# Shaping a minibinder against an Arc family DNA-binding protein

A tyrosine, with a ring that offers a flat surface and a hydroxyl that can hydrogen-bond, stands among charged and polar neighbours on one helix of the target, an Arc family DNA-binding protein from Acetobacteraceae. The binder is a 93-residue minibinder.

Target sequence, possibly one domain of the protein: MAREDSQFRIRLPAELKDALEEAAAASGSSFNAELTDRLSRSFWPRSETDPDRATEILDKKIRYLQQDYENAQFAIDAIIAAIPKIAAQDFVGAEIRSLLIGRLADLENEKKEIDKKLNLLDFRRSRGM

Starting binder: QKSKKSKSDLSEAIAELIVAFVFQRFRRVIYRLEENADDDDDDEEKEKLLKKLIVLEKKFLKFLKIMEKIAENPDDNEEATKILIKALKAFFS

This is the structural model for those sequences.
């Protein structure tokens, strides 16, 4: 059973469909690849036309996000290590623990957002964008 | 038995956490400045990173002065704790 990439259907004006088919044929790509490439370029326009330079720029963005993910995890680990050392015996300790727990939630959400961005950039990289 | 020892442990835990946050943030900014050192097209990004570095340096210097004040006046634990909480909140924002 073949996996289907499409989750929805769209209608295109005939003139646009013909232009996309002609462009795909000229570049040696499939219709879906040509459409995806043009939509991706619309959302994420390149400042660099040299393919090797464009790849370097994309890889740099990926490395920055991977670093941000690791830094968020480092902060999470530091907070988790600190919480047992901070007794909730009085009001001050309880306030600090509450702040740290809130910060953990923020950091976990940050990691989820970074994962979303990494997945998108991985998709772009797999298509040579 | 010794409540002074328990309060000292709290201040040390907070200080260690703040140092870890400061180190993490300096590493991030310095790394990005190094990655952009050769790229003249990103002067605006370099300026933003330099401003972040200056803010981080000021926050860290304030924290160091707080720790020095706490070390000089160990009997004023309530004030030291309030100042450390304020410093921790500043690093979260």
């Amino acid at each position: 059973m073949a996996r289907e990439d499409s989750q929805f259907r769209i209608r295109l004006p005939a003139e646009l469909k013909d232009a996309l088919e002609e462009a795909a044929a000229a570049s040696g790509s499939s219709f879906n690849a040509e459409l995806t490439d043009r939509l991706s370029r619309s959302f994420w326009p390149r400042s660099e036309t040299d393919p090797d330079r464009a790849t370097e720029i994309l890889d740099k963005k990926i490395r920055y996000l991977q670093q941000d993910y690791e830094n968020a995890q480092f902060a999470i680990d530091a907070i988790i290590a600190a919480i047992p050392k901070i007794a909730a015996q009085d009001f001050v300790g309880a306030e600090i623990r509450s702040l740290l727990i809130g910060r953990l939630a923020d950091l976990e959400n940050e990691k989820k957002e970074i994962d979303k961005k990494l997945n998108l950039l991985d998709f772009r990289r797999s298509r040579g964008m | 038995q010794k409540s002074k020892k328990s309060k000292s442990d709290l201040s040390e835990a907070i200080a260690e956490l703040i140092v870890a946050f400061v180190f993490q943030r300096f590493r991030r900014v310095i790394y990005r400045l190094e990655e952009n050192a050769d790229d003249d097209d990103d002067d605006e990004e370099k300026e933003k990173l330099l401003k972040k570095l200056i803010v981080l340096e000021k926050k860290f210097l304030k924290f160091l002065k707080i720790m020095e004040k706490i070390a000089e006046n160990p009997d004023d634990n309530e004030e030291a704790t309030k100042i450390l909480i304020k410093a921790l909140k500043a690093f979260f924002s």

All structures and effects on binding here come from computer modelling, with nothing measured. Each mutant carries swaps in the binder and is compared with the running best, initially the starting design.

## 1. Tyr31→Asn

Tyr31, on the binder's first helix, lies against the target's Tyr64 and Gln67. What happens when its ring gives way to a small amide?

The mutant ranks far higher and becomes the running best. The pose shifts, and Asn31 keeps contact with Tyr64 while hydrogen-bonding to the target's Gln67 and Asp68. A compact polar group probably suits this polar patch, though the shift may also contribute.

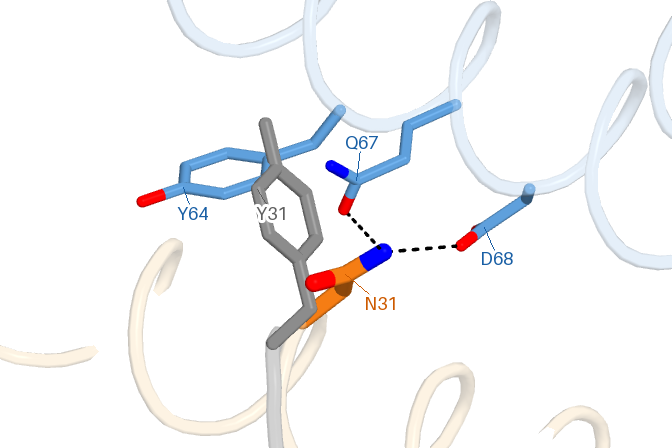
Tyr31→Asn by the target's Tyr64, Gln67 and Asp68, with the old binder overlaid on the new pose, the old side chain gray, the new one orange and target residues blue. Throughout, dashed lines are the polar contacts of just the one model drawn; the discussion ignores those that don't recur across predictions.

## 2. Gln24→Asn

On the same helix, Gln24 touches the target's Asn71, Ala72 and Ala75 and hydrogen-bonds to its Glu110. How does a shorter amide fare?

It scores far below the running best. The model finds no dependable placement for the binder, so there are no new contacts to read. Asparagine may be too short to reach Glu110.

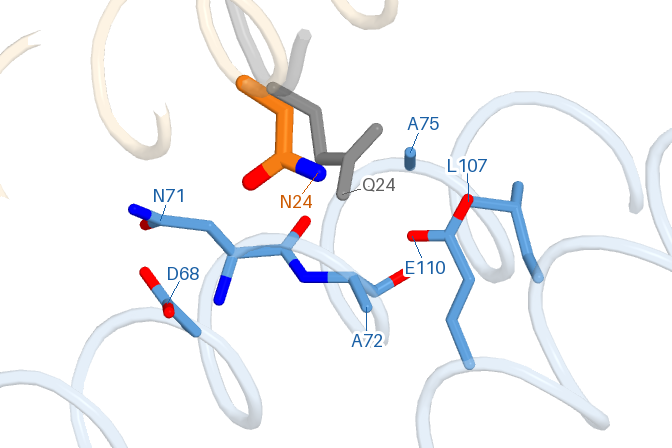
Gln24→Asn, overlaid on the earlier pose, near the target's Asn71, Ala72, Ala75 and Glu110.

## 3. Phe92→Ile

The binder's Phe92, in its terminal loop, rests on the target's Leu99, Leu100 and Arg103. What does a smaller hydrophobic residue do?

This mutant ranks better, and the swap is kept. Ile92 touches only Leu99, but the binder's Ile14 now meets the target's Ile96, and its Leu17 meets the target's Ala78 and Ala82. Trimming the ring may let the first helix settle more snugly.

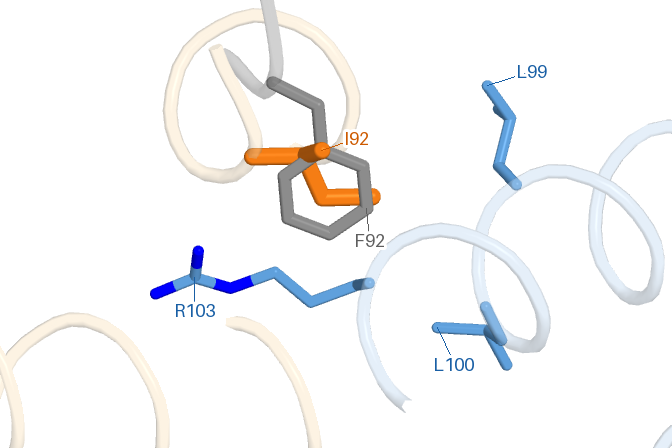
Phe92→Ile beside the target's Leu99, Leu100 and Arg103.

## 4. Ala13→Ile

Ala13, early in the first helix, touches the target's Lys85. What follows from enlarging it?

The result ranks higher and is carried forward. Ile13 reaches the target's Ile86 as well as Lys85, plausibly burying more nonpolar surface. The gain comes even though the binder's Glu16 loses its salt bridge to Lys85.

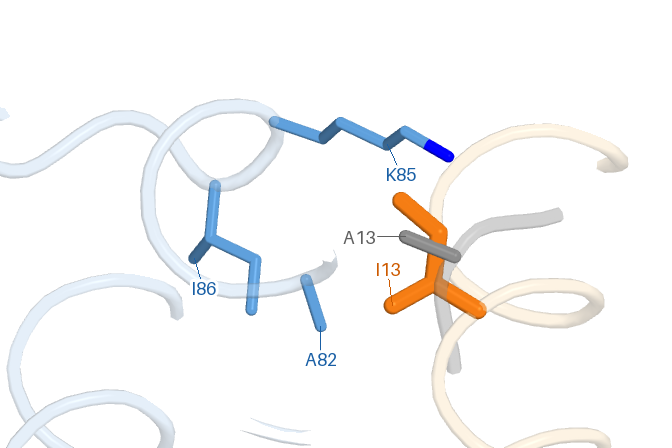
Ala13→Ile with the target's Ala82, Lys85 and Ile86.

## 5. Ala20→Ile and Glu34→Lys

Both sit on the first helix. Ala20 only grazes the target's Phe74 and Ala78, while Glu34 touches its Tyr64 and has a backbone hydrogen bond with its Lys60. How does the pair perform?

It scores above the running best, and both swaps stay. Ile20 fits against the target's Phe74, Ala75 and Ala78, and Lys34 retains the Tyr64 contact. Filling a hydrophobic gap is a plausible explanation, but neither swap is tested alone.

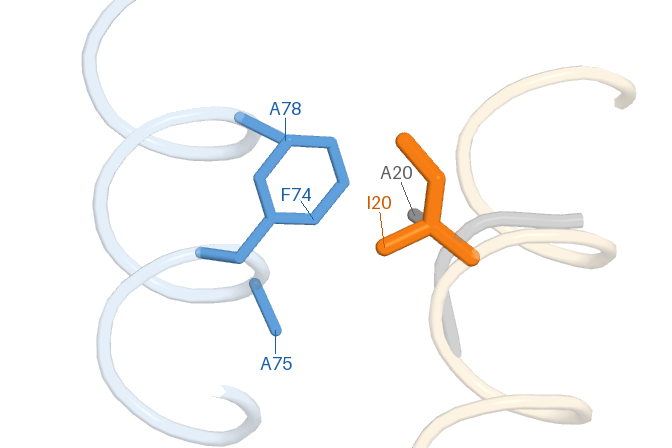
Ala20→Ile facing the target's Phe74, Ala75 and Ala78.

## 6. Ile14→Leu and Arg27→Gln

In the first helix, Ile14 leans on the target's Ile96, and Arg27 skims its Asp68 and Asn71. Where does changing both leave the design?

It ranks about level, so the running best stands. Leu14 still meets Ile96, and Gln27 remains marginal. Each replacement apparently does much what its predecessor did.

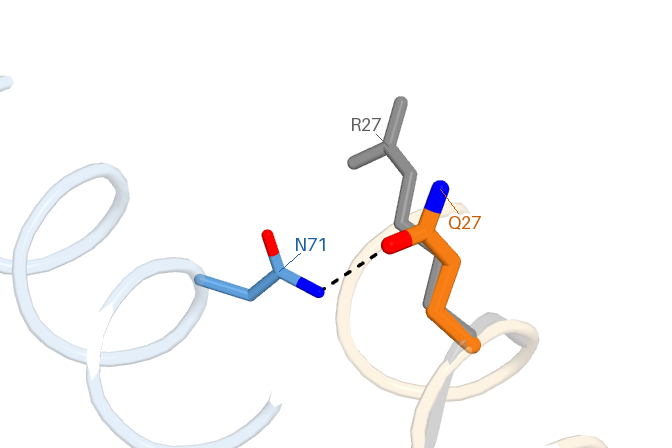
Arg27→Gln near the target's Asn71.

## 7. Leu10→Met and Gln24→Leu

Leu10, on the first helix, contacts the target's Ile86 and Ile96. Gln24 now touches the target's Asn71 and hydrogen-bonds to its Arg103 and Glu110. What is the effect of these two swaps?

The mutant ranks far lower. Met10 trades Ile86 for the target's Gly93. Leu24 lies against the target's Asn71, Phe74 and Ala75, but its side chain cannot hydrogen-bond. Losing those polar links is a likely cost, although Met10 may share the blame.

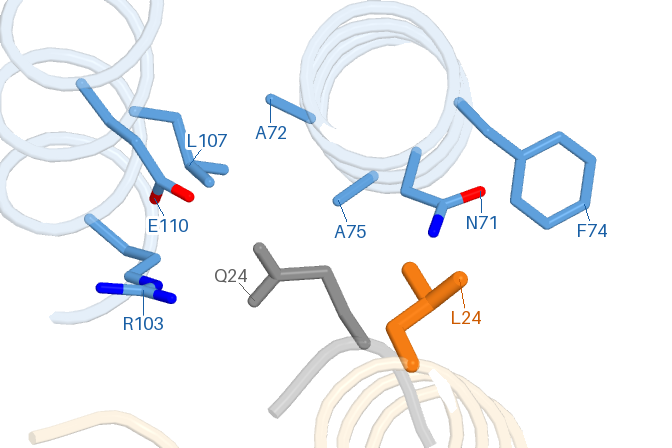
Gln24→Leu among the target's Asn71, Phe74, Ala75, Arg103 and Glu110.

## 8. Leu17→Met and Arg28→Ser

Along the first helix, Leu17 nestles against the target's Ala78, Ala82 and Leu100, and Arg28 forms a salt bridge with its Glu110. How do methionine and serine compare?

The ranking hardly moves, and neither is adopted. Met17 keeps leucine's partners and adds the target's Ile79, suggesting that a similar hydrophobic chain can serve. Ser28 gives up the salt bridge and merely brushes the target's Asp68.

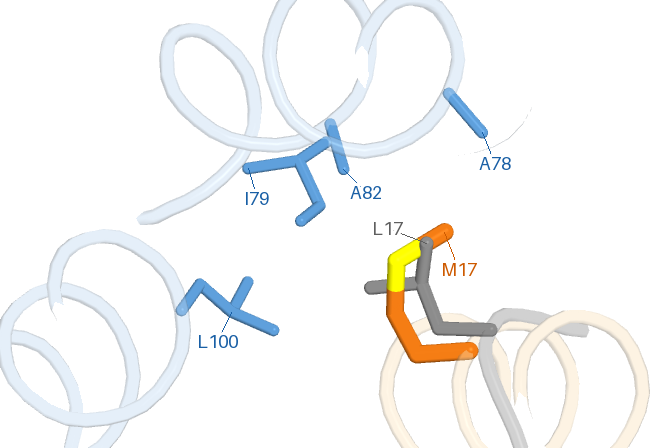
Leu17→Met with the target's Ala78, Ile79, Ala82 and Leu100.

## 9. Lys5→Met and Lys89→Arg

Lys5, in the binder's opening loop, has no lasting target contact. Lys89, on its third helix, pairs with the target's Glu95 and touches its Leu99. What comes of swapping both?

The mutant ties, roughly, with the running best, which stays. Met5 finds no regular partner, and Arg89 reproduces lysine's contacts, as expected of another long, positive side chain.

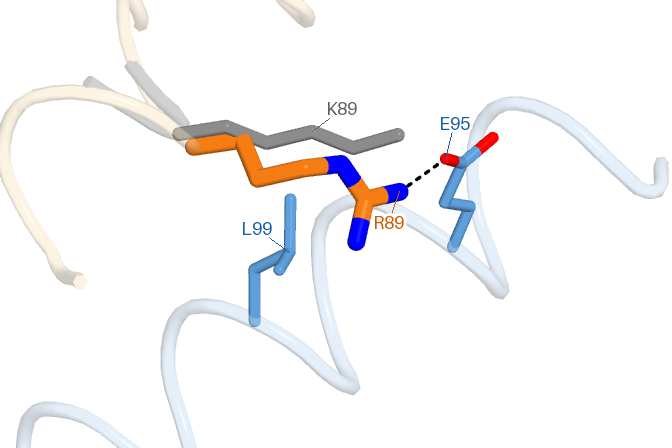
Lys89→Arg beside the target's Glu95 and Leu99.

## 10. Gln24→Asn

This swap returns in the current running best, where Gln24 hydrogen-bonds to the target's Arg103 and Glu110. How does it fare here?

It ranks worse. Asn24 hydrogen-bonds to the backbone of the target's Asn71, but the links to Arg103 and Glu110 are gone. Since the amide is preserved, reach appears to matter.

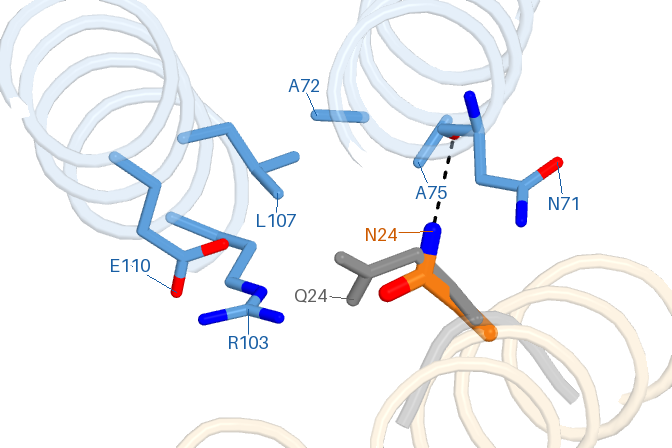
Gln24→Asn near the target's Asn71, Arg103 and Glu110.

## 11. Ile85→Val

The binder's Ile85, on its third helix, contacts the target's Ile96. What does removing one carbon do?

The design holds about the same rank, and the swap is not kept. Val85 still touches Ile96, so the extra carbon seems dispensable.

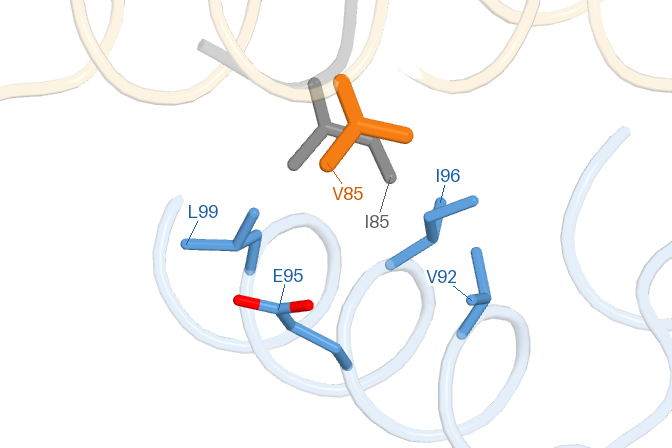
Ile85→Val by the target's Val92, Glu95, Ile96 and Leu99.

## 12. Leu17→Glu

Leu17 sits against the target's Ala78, Ala82 and Leu100. How does a carboxylate behave in its place?

Glutamate scores far below leucine, and no reliable complex is predicted. The likely cause is the cost of burying a charge among nonpolar side chains that cannot replace its surrounding water.

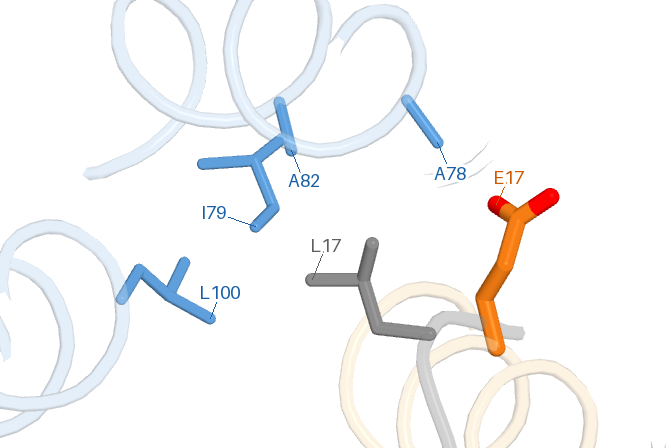
Leu17→Glu, overlaid on the earlier pose, by the target's Ala78, Ile79, Ala82 and Leu100.

## 13. Leu17→Thr and Gln24→Met

Leu17 meets the target's Ala78, Ala82 and Leu100, while Gln24 bonds to its Arg103 and Glu110. What results from changing them together?

This mutant ranks far worse, with its placement left uncertain. Threonine is probably too small and polar for the hydrophobic patch, and methionine has glutamine's reach without its amide. Either or both could be responsible.

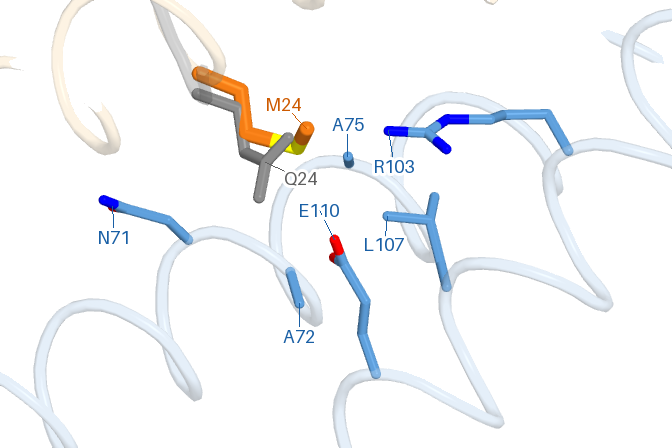
Gln24→Met near the target's Asn71, Arg103 and Glu110.

## 14. Asp39→Glu

Asp39, at the far end of the first helix, touches the target's Ile57 and forms a salt bridge with its Lys61. Does a longer acid make a difference?

The two rank about equally, so aspartate stays. Glu39 makes the same contacts, suggesting that this edge of the site accommodates either length.

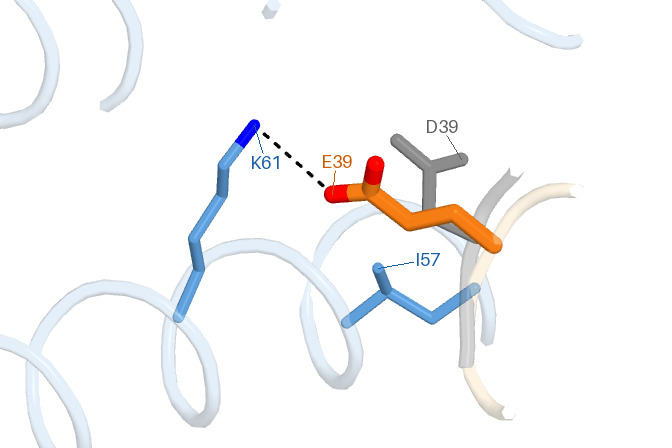
Asp39→Glu with the target's Ile57 and Lys61.

## 15. Phe21→Ile and Ile92→Ala

Phe21, midway along the first helix, spans the target's Ala75, Ile79, Leu100 and Arg103. The binder's Ile92 now touches the target's Leu99 and Arg103. What happens when both shrink?

The pair ranks lower. Ile21 retains only Arg103, and Ala92 just brushes the target's Arg103 and Asp106. Lost hydrophobic contact probably explains the drop, though it cannot be assigned to either swap.

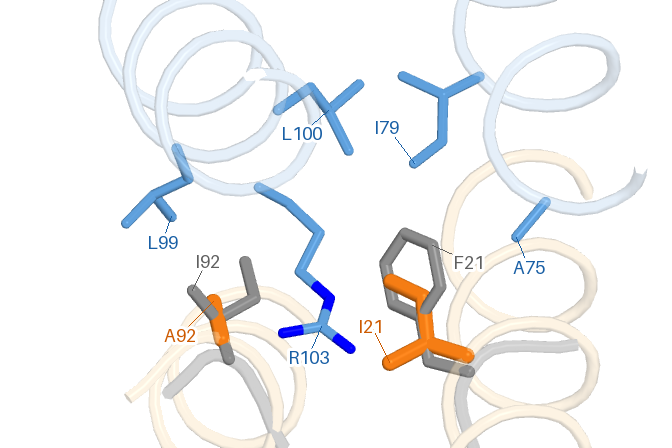
Phe21→Ile and Ile92→Ala facing the target's Ala75, Ile79, Leu99, Leu100 and Arg103.

## 16. Arg28→Ser

Arg28 lies against the target's Glu110 in a salt bridge. What does serine do as the only swap?

The ranking is essentially unchanged, and the running best remains. Ser28 makes only a glancing contact with the target's Asp68. The salt bridge evidently adds little to predicted binding, perhaps because water competes for both charges.

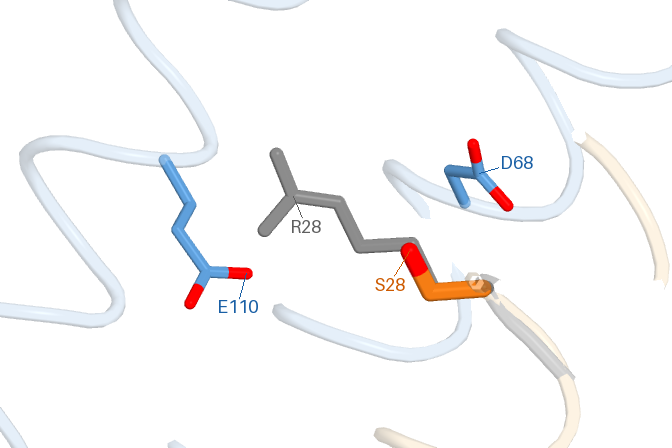
Arg28→Ser near the target's Asp68 and Glu110.

## 17. Lys5→Gln and Gln24→Asp

Lys5 has no regular partner, and Gln24 hydrogen-bonds to the target's Arg103 and Glu110. How do an amide and an acid serve in their places?

The mutant scores below the running best. Gln5 hydrogen-bonds to the backbone of the target's Lys85 and Ala87. Asp24 forms a salt bridge with Arg103 but sits close to the like-charged Glu110. That repulsion may outweigh the new bonds, though the swaps are not separated.

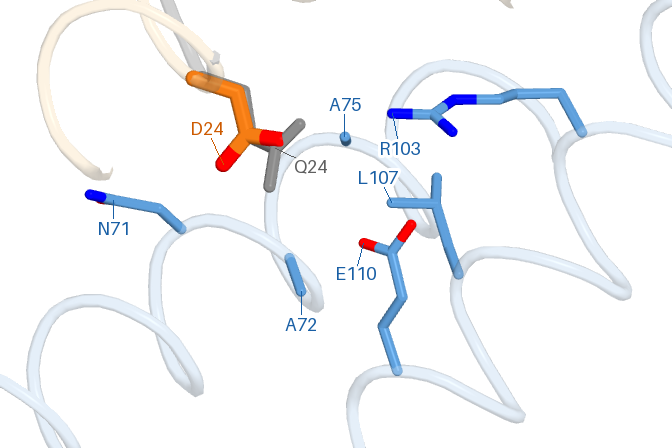
Gln24→Asp near the target's Asn71, Arg103 and Glu110.

## 18. Arg27→Gln

Arg27 makes only faint contact with the target's Asp68 and Asn71. What does glutamine do on its own?

It ranks on a par with arginine and is not adopted. Gln27 skims the same residues and the target's Gln67, which suggests a peripheral position.

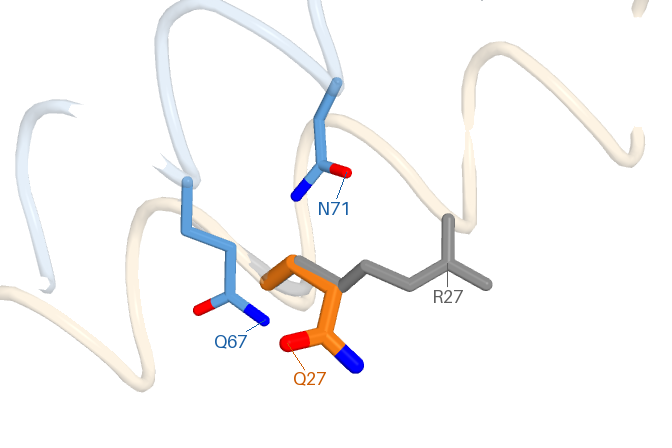
Arg27→Gln by the target's Gln67 and Asn71.

## The resulting design

The overall best is mutant 5, carrying Ala13→Ile, Ala20→Ile, Tyr31→Asn, Glu34→Lys and Phe92→Ile. It ranks far above the starting design, and its interface is predicted with confidence.

Final binder: QKSKKSKSDLSEIIAELIVIFVFQRFRRVINRLKENADDDDDDEEKEKLLKKLIVLEKKFLKFLKIMEKIAENPDDNEEATKILIKALKAFIS

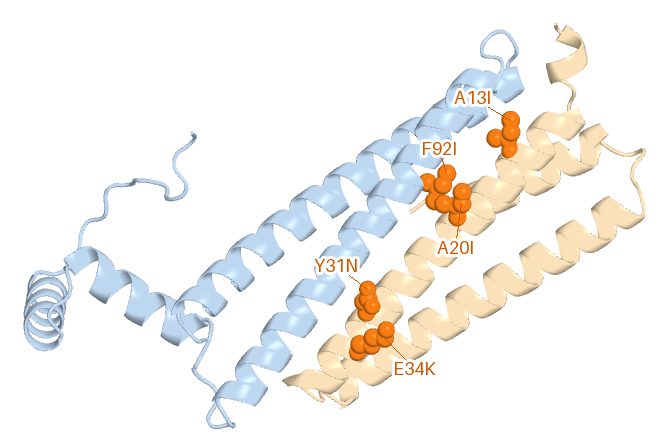
The whole final complex, with the target pale blue, the binder pale orange and side chains that differ from the start as orange spheres.

## What this target wants from a binder

The predictions favor a long helix that presents hydrophobic side chains to the target's stretch from Phe74 to Ile86 and to its Ile96 and Leu100. Binder positions 10, 13, 14, 17, 20 and 21 supply them. Position 17 suits leucine or methionine, and isoleucine beats alanine at 13. Ile20 and Phe21 are also favored, on evidence from paired swaps. At binder position 92, isoleucine covers the target's Leu99 and ranks above phenylalanine.

Further along, the predictions favor well-placed amides. The binder's Gln24 links the target's Arg103 and Glu110, and every mutant replacing it ranks lower. Its Asn31 fits the target's Tyr64, Gln67 and Asp68, and that swap brings the largest gain. Binder positions 27, 28, 39, 85 and 89 tolerate the alternatives tried.

The modelled results argue against a charge at binder position 17, a shorter or nonpolar residue at 24, tyrosine at 31, and shrinking 21 and 92 together.